The starting design was a 94-residue minibinder that laid its strands against the helices and an adjoining loop of a bacterial ferritin-like diiron domain-containing protein. All structures and binding outcomes here were computed, not measured.

Target sequence: MNTPNDQAEQHIGETKGLPNHAHDLVHDLGSRLDALWRYDQYIANADQAGVPDSKQFWQELKTQETKNIDRLKELIRQRVKDGSF

Starting binder: GEYRIRYLIDDGSLVYVQDLDDDDDEDDLEFTVNFVLDDTEYTADYDISDNSVTVNGVTYPFSRHRDIIAFQFELDGQPFLGIKYRNKFIILRL

This is the structural model for those sequences.
């Protein structure tokens, strides 16, 4: 049976800390979303300059980064599901 | 200031990245982030003093680590994770 102190510890006015590993997942996700968004501009610039090998490189990075982001999202989902986020 | 939606992942899992106005006073204890999810407009109303975020009239507690604020919420019975990280607001469909 919970005591009043247990309820006070769960009071909404108290900040719940995110552990370091969760911070790392969020930080890396944010960085990769920024990079993914920039690749569209890099692709357009290479296309306009007529350098198809550079354009292809950015397209390949965009593809790989999308996969990385999908994995990060799943890791975050699992940490939320298992209560460690 | 202005808000921008920079990125949505089109894979059935919505990641919603918004460039929050860098001129927002980071000392503000109450602020609002506007977002669109499944073609419906919502607000996330942060109350830093209360450690809470209100979405669609329901108030949720948030968790924080330095410059990250995260909270779990529901819309129409579906669970989401909302994250504010610096100038970004990210939603992950759980």
């Amino acid at each position: 049976m919970n005591t009043p102190n247990d309820q006070a510890e769960q009071h909404i006015g108290e900040t719940k800390g995110l552990p370091n590993h969760a911070h790392d997942l969020v930080h890396d996700l944010g960085s990769r979303l920024d990079a993914l968004w920039r690749y569209d501009q890099y692709i357009a610039n290479a296309d306009q300059a007529g350098v198809p090998d550079s354009k292809q490189f950015w397209q390949e990075l965009k593809t790989q980064e999308t996969k990385n982001i999908d994995r990060l999202k799943e890791l975050i989902r699992q940490r939320v599901k298992d209560g460690s986020f | 200031g202005e808000y921008r939606i920079r990125y949505l992942i089109d894979d059935g899992s919505l990641v919603y990245v918004q460039d929050l106005d860098d001129d927002d006073d980071e000392d503000d204890l109450e602020f609002t982030v506007n977002f669109v999810l499944d073609d419906t407009e919502y607000t996330a109303d942060y109350d830093i003093s209360d450690n809470s975020v209100t979405v669609n009239g329901v108030t949720y507690p948030f968790s924080r680590h330095r410059d990250i604020i995260a909270f779990q919420f529901e819309l129409d019975g579906q669970p989401f994770l909302g994250i504010k990280y610096r100038n970004k607001f990210i939603i992950l469909r759980l």

On the helices, the binder's Ile83, Ile90, Leu92 and Leu94 rested against target Val26, Leu33, Ile76 and Val80, respectively, while its Asp11 and Lys88 formed salt bridges with target Lys73 and Asp34. Binder residues 63 to 65 ran alongside the target loop around Leu18. Below, residues belong to the binder unless marked as the target's.

## Design 1

A variant with threonine in place of Asp50, isoleucine in place of Phe62, phenylalanine in place of Leu81 and arginine in place of Lys88 was compared with the start. Its predicted binding was worse. Leu81 had contacted target Phe85 and Lys88 had paired with target Asp34, while the other two were peripheral. No reliable pose emerged to show which replacement mattered.

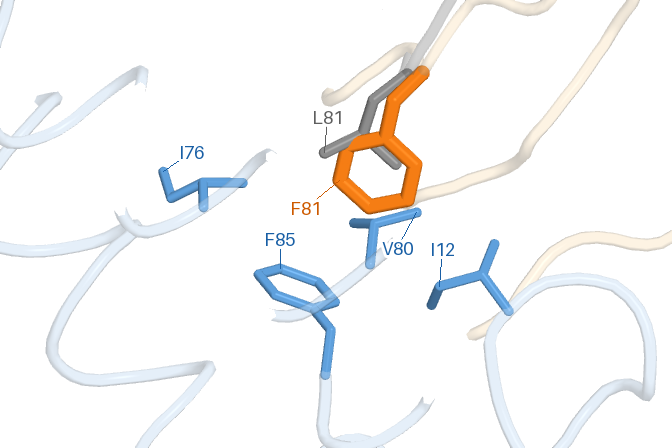
Phenylalanine in place of Leu81 near target Val80 and Phe85, with the old side chain gray, the new one orange and target residues blue. Dashes in these pictures mark polar contacts in a single prediction; the discussion ignores those that don't recur across predictions.

## Design 2

Glutamine in place of Ile9, glutamate in place of Phe62, methionine in place of His65 and aspartate in place of Leu92 shifted predicted binding sharply for the worse. The pose was uncertain, but methionine could not reproduce His65's hydrogen bond to target Asn20, and aspartate put a charge where Leu92 had met target Lys73 and Ile76.

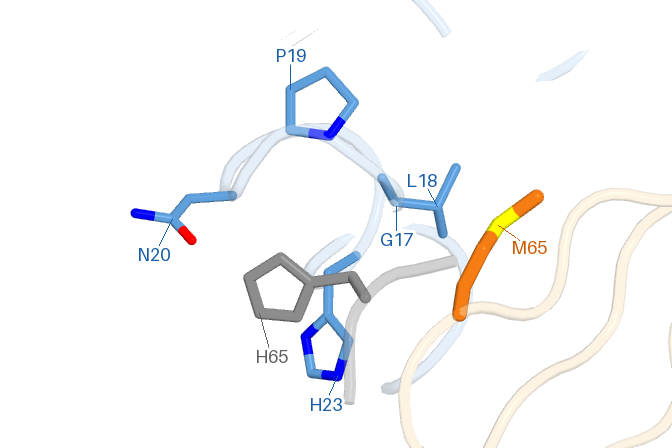
Methionine in place of His65, near target Leu18, Asn20 and His23.

## Design 3

With isoleucine in place of Arg64, aspartate in place of Gln72, valine in place of Ile90 and threonine in place of Arg93, the modelled grip was far looser. Both arginines had bonded to the target through their backbones, while Gln72 and Ile90 had touched target Val80 and Leu33. Shortening those two may have cost packing, though no dependable structure confirmed it.

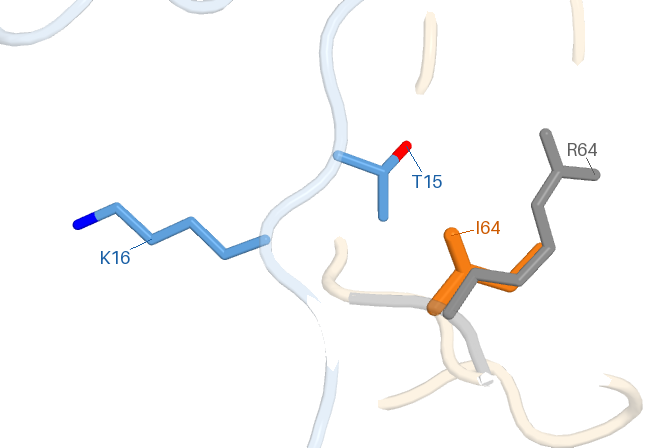
Isoleucine in place of Arg64, near target Thr15 and Lys16.

## Design 4

Tryptophan in place of Phe62, phenylalanine in place of both Asp67 and Leu94, and glutamine in place of Leu92 were assessed together. Predicted binding was far worse. Phe62 and Asp67 had only grazed the target, whereas the leucines had covered its helix from Lys73 to Val80. The new contacts could not be established.

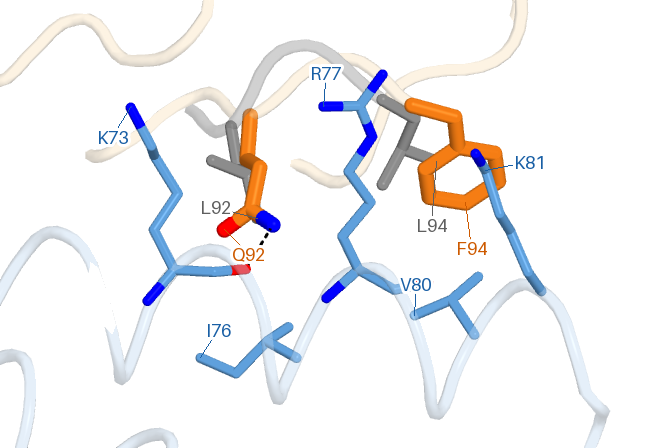
Glutamine in place of Leu92 and phenylalanine in place of Leu94, near target Ile76 and Val80.

## Design 5

Alanine in place of Leu92, alone, greatly weakened predicted binding and left no trustworthy pose. A methyl group probably could not fill the space leucine had occupied against target Ile76 and Lys73. Losing this leucine may also have hurt designs 2 and 4.

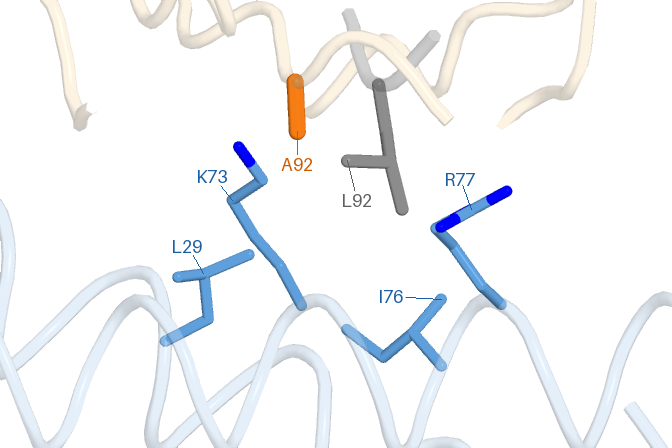
Alanine in place of Leu92, near target Lys73 and Ile76.

## Design 6

With arginine in place of Leu81, the predicted hold on the target was looser. Leucine had lain against target Phe85. The variant could not be placed with confidence, but a long, charged side chain plausibly suited that nonpolar patch poorly.

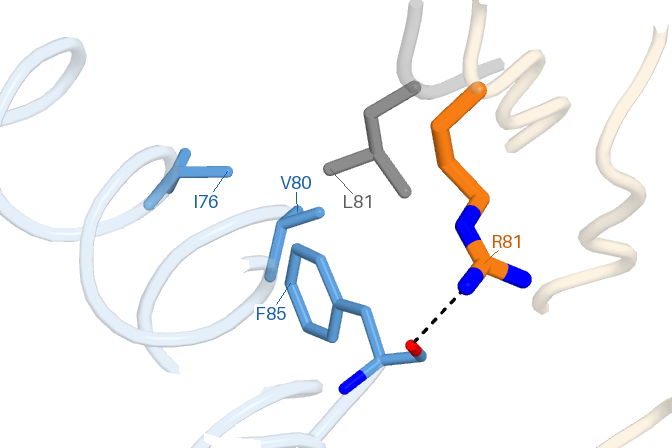
Arginine in place of Leu81, near target Val80 and Phe85.

## Design 7

This design combined tyrosine in place of Arg6, tryptophan in place of Tyr7, asparagine in place of Leu92 and phenylalanine in place of Leu94. Its computed binding was far worse. Arg6 had been marginal and Tyr7 had touched target Leu33. The new arrangement was unresolved, although design 5 suggested that losing Leu92 could have sufficed.

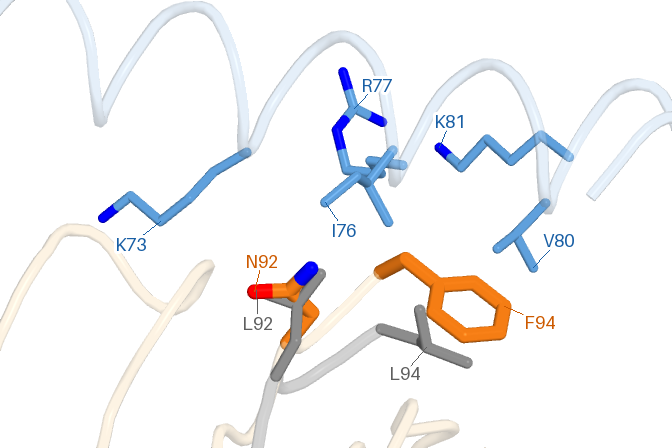
Phenylalanine in place of Leu94 and asparagine in place of Leu92, near target Ile76, Arg77 and Val80.

## Design 8

Asparagine in place of Asp11, valine in place of Ala70, tryptophan in place of Gln72 and methionine in place of Ile83 left predicted binding about where it was. In a shifted pose, Val70 reached target Leu18, Trp72 met target Phe85 and Met83 stayed on target Val26. The salt bridge to target Lys73 disappeared, as did hydrogen bonds to target Gly13 and Lys16, so gains and losses may have cancelled. The start remained the running best.

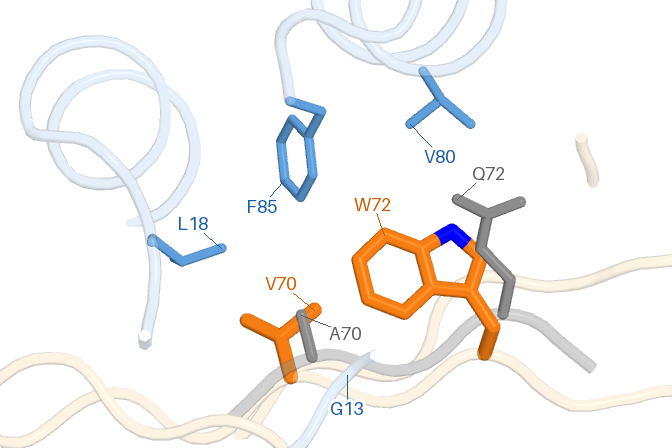
Tryptophan in place of Gln72 and valine in place of Ala70, near target Leu18 and Phe85.

## Design 9

With only valine in place of Ala70, the modelled grip was far tighter, and this became the running best. Alanine had scarcely reached target Leu18 and Phe85; valine settled against the latter, probably filling a small hydrophobic gap. The binder also shifted, bringing Leu8, Ile9 and Leu14 onto target Trp37, Leu36 and Leu29, while Ser13 lost its hydrogen bond to target Arg77.

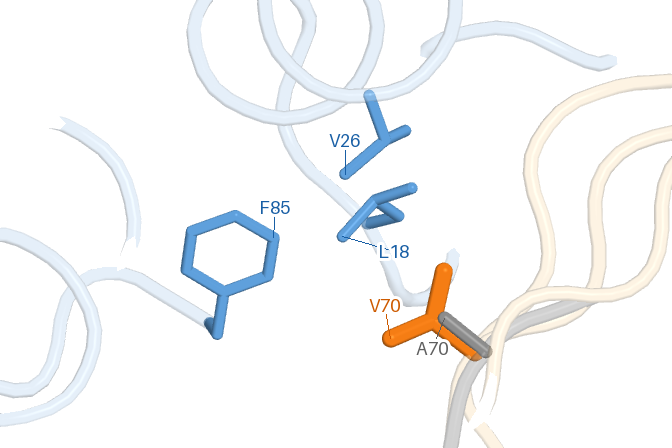
Valine in place of Ala70 near target Leu18 and Phe85, with the old binder laid onto the new pose.

## Design 10

Lysine in place of both Leu8 and Arg64, glutamine in place of Arg66 and arginine in place of Leu94 were weighed against the running best. Predicted binding was far worse. Position 8 lost target Trp37, position 94 lost target Val80, and Asp11's salt bridge broke as the pose moved. Putting charges at two hydrophobic contacts was a plausible cause.

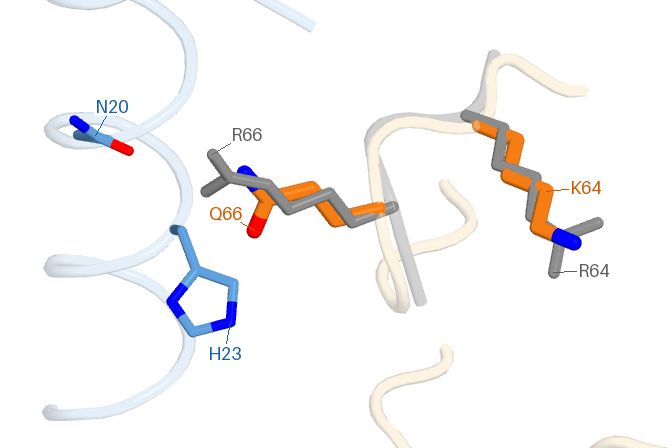
Lysine in place of Arg64 and glutamine in place of Arg66, with target Asn20 and His23.

## Design 11

Isoleucine in place of Leu14, methionine in place of Val70, glycine in place of Lys88 and alanine in place of Leu92 pushed predicted binding steeply down. All four original residues had touched the target, Leu14 at target Leu29, Leu33 and Lys73. No convincing pose resulted, as when Ala92 was tried alone.

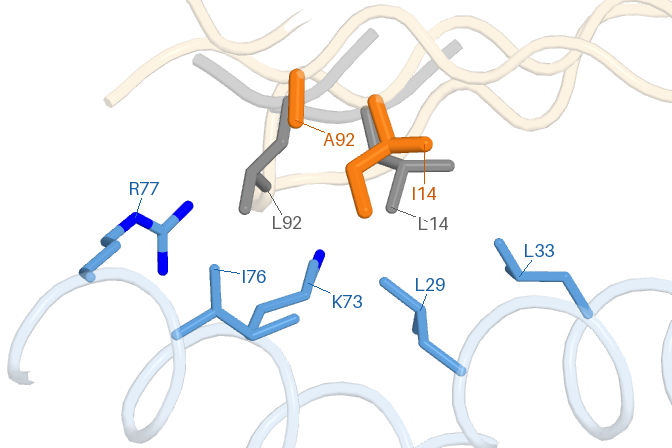
Isoleucine in place of Leu14 and alanine in place of Leu92, near target Leu29, Lys73 and Ile76.

## Design 12

With methionine in place of Val70 by itself, the expected grip was looser. Methionine lost target Phe85 and found no stable partner. The binder moved, giving up Leu8's contact with target Trp37 and Asp11's salt bridge, although Asp10 now paired with target Lys73. The longer chain probably fitted valine's space poorly.

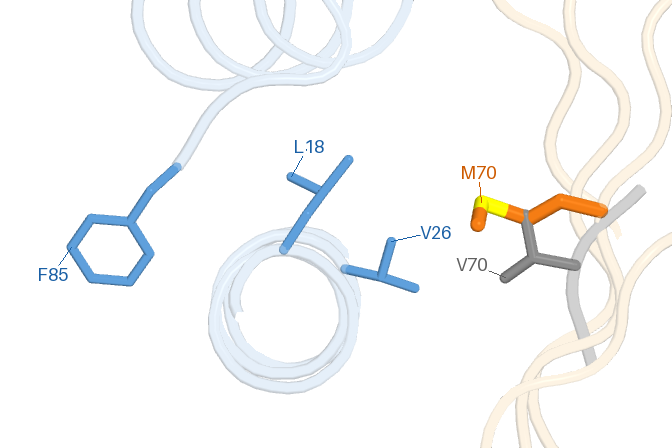
Methionine in place of Val70, near target Leu18, Val26 and Phe85.

## Design 13

Isoleucine in place of Val70 was compared with the running best, and its predicted binding was worse. It still touched target Phe85, but Ser63 and His65 lost packing against target Leu18 and His23, despite gains elsewhere. Even one extra carbon seemed enough to disturb the fit.

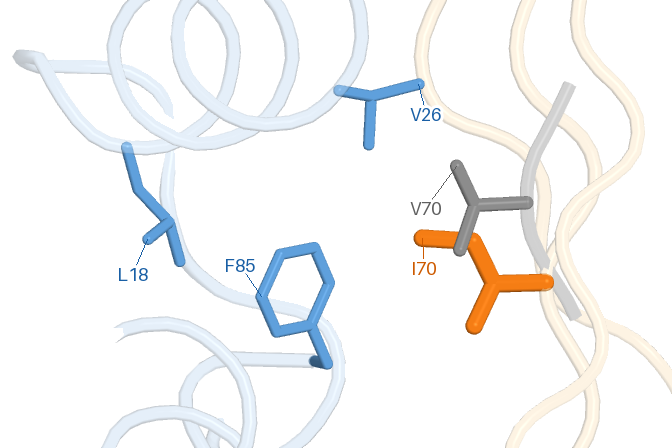
Isoleucine in place of Val70, near target Leu18, Val26 and Phe85.

## Design 14

Aspartate in place of Ser13 left computed binding essentially unchanged and was not kept. A hydrogen bond to target Lys73 gave way to packing there and a salt bridge with target Arg77, apparently an even trade.

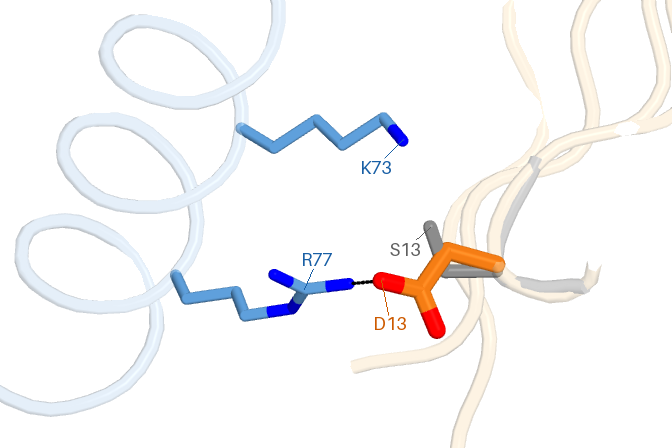
Aspartate in place of Ser13, near target Lys73 and Arg77.

## Design 15

With methionine in place of Leu94, the predicted hold was far looser. Both side chains lay against target Arg77 and Val80, so local contacts did not explain the drop. It may have come from a shifted pose, which took Leu8, Ile9 and Leu14 off target Trp37, Leu33 and Leu29.

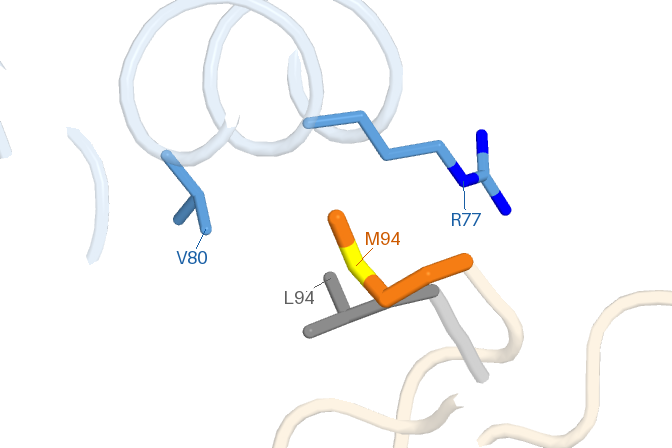
Methionine in place of Leu94, near target Arg77 and Val80.

## Design 16

Asparagine in place of His65 was judged against the running best. Its predicted binding was better, and it was carried forward with Val70. Asparagine kept histidine's contacts with target Leu18, Asn20 and His23 and added a hydrogen bond to the target's Leu18 backbone. Neighbouring Arg66 gained one to target His23. The compact amide probably matched this loop more closely.

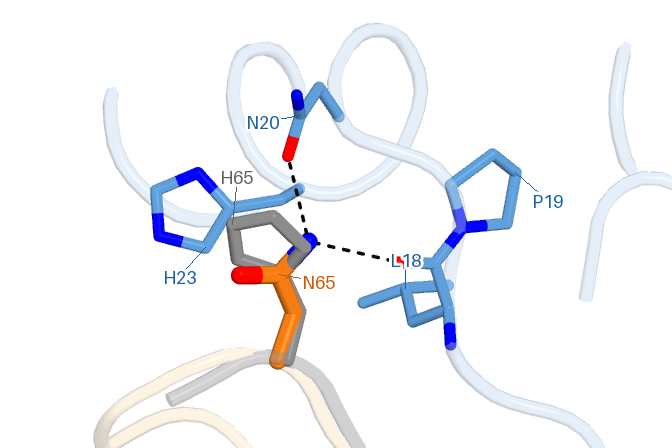
Asparagine in place of His65, near target Leu18, Asn20 and His23.

## Design 17

Tyrosine in place of Ile9, aspartate in place of Ser13, alanine in place of Phe71 and lysine in place of Arg93 shifted predicted binding favorably, and all were kept. Tyr9 still touched target Leu33 and Leu36, Asp13 paired with target Arg77, and Lys93 preserved a backbone hydrogen bond to that arginine. Position 71 made no lasting contact before or after, while Leu81 gained target Val80. No single replacement could be credited, and Asp13 alone had earlier been neutral.

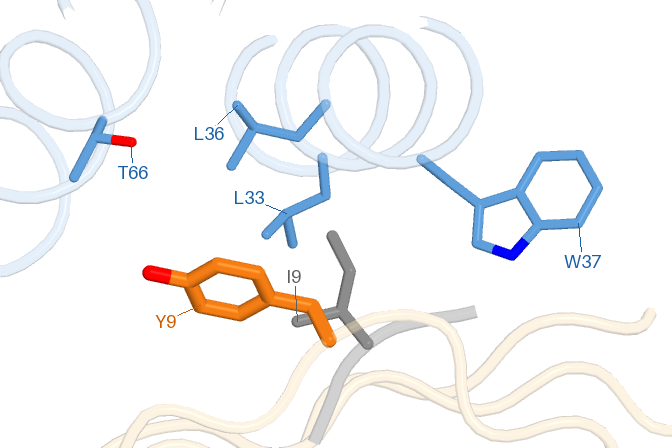
Tyrosine in place of Ile9, near target Leu33 and Leu36.

## The resulting interface

Design 17 was the best overall, with predicted binding far better than the start and a confidently modelled interface. It carried Tyr9, Asp13, Asn65, Val70, Ala71 and Lys93.

Final binder: GEYRIRYLYDDGDLVYVQDLDDDDDEDDLEFTVNFVLDDTEYTADYDISDNSVTVNGVTYPFSRNRDIIVAQFELDGQPFLGIKYRNKFIILKL

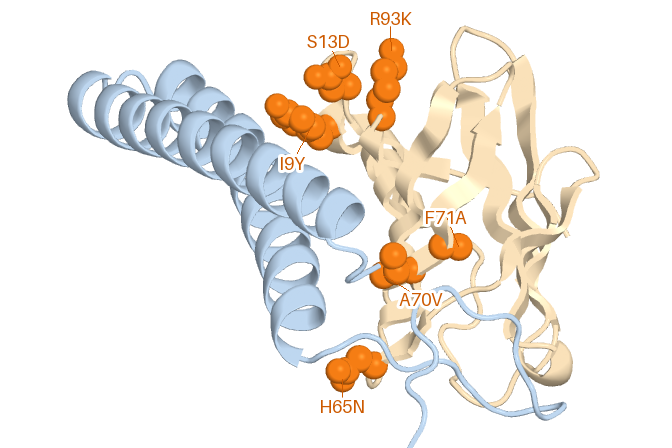
The final complex, with the target pale blue, the binder pale orange and side chains that differ from the start as orange spheres.

The predictions favored hydrophobic coverage of the target's helices: Leu8, Tyr9, Leu14 and Ile90 over target Leu29 to Trp37, and leucines at 81, 92 and 94 around target Ile76, Val80 and Phe85. At position 70 they preferred valine to both smaller alanine and larger isoleucine or methionine. The favored polar contacts were a short amide at 65 against the target loop, and salt bridges from Asp11 and Lys88, with aspartate tolerated at 13. They argued against small or polar residues at 92, arginine at 81 and methionine at 94, where even a conservative replacement disturbed distant packing.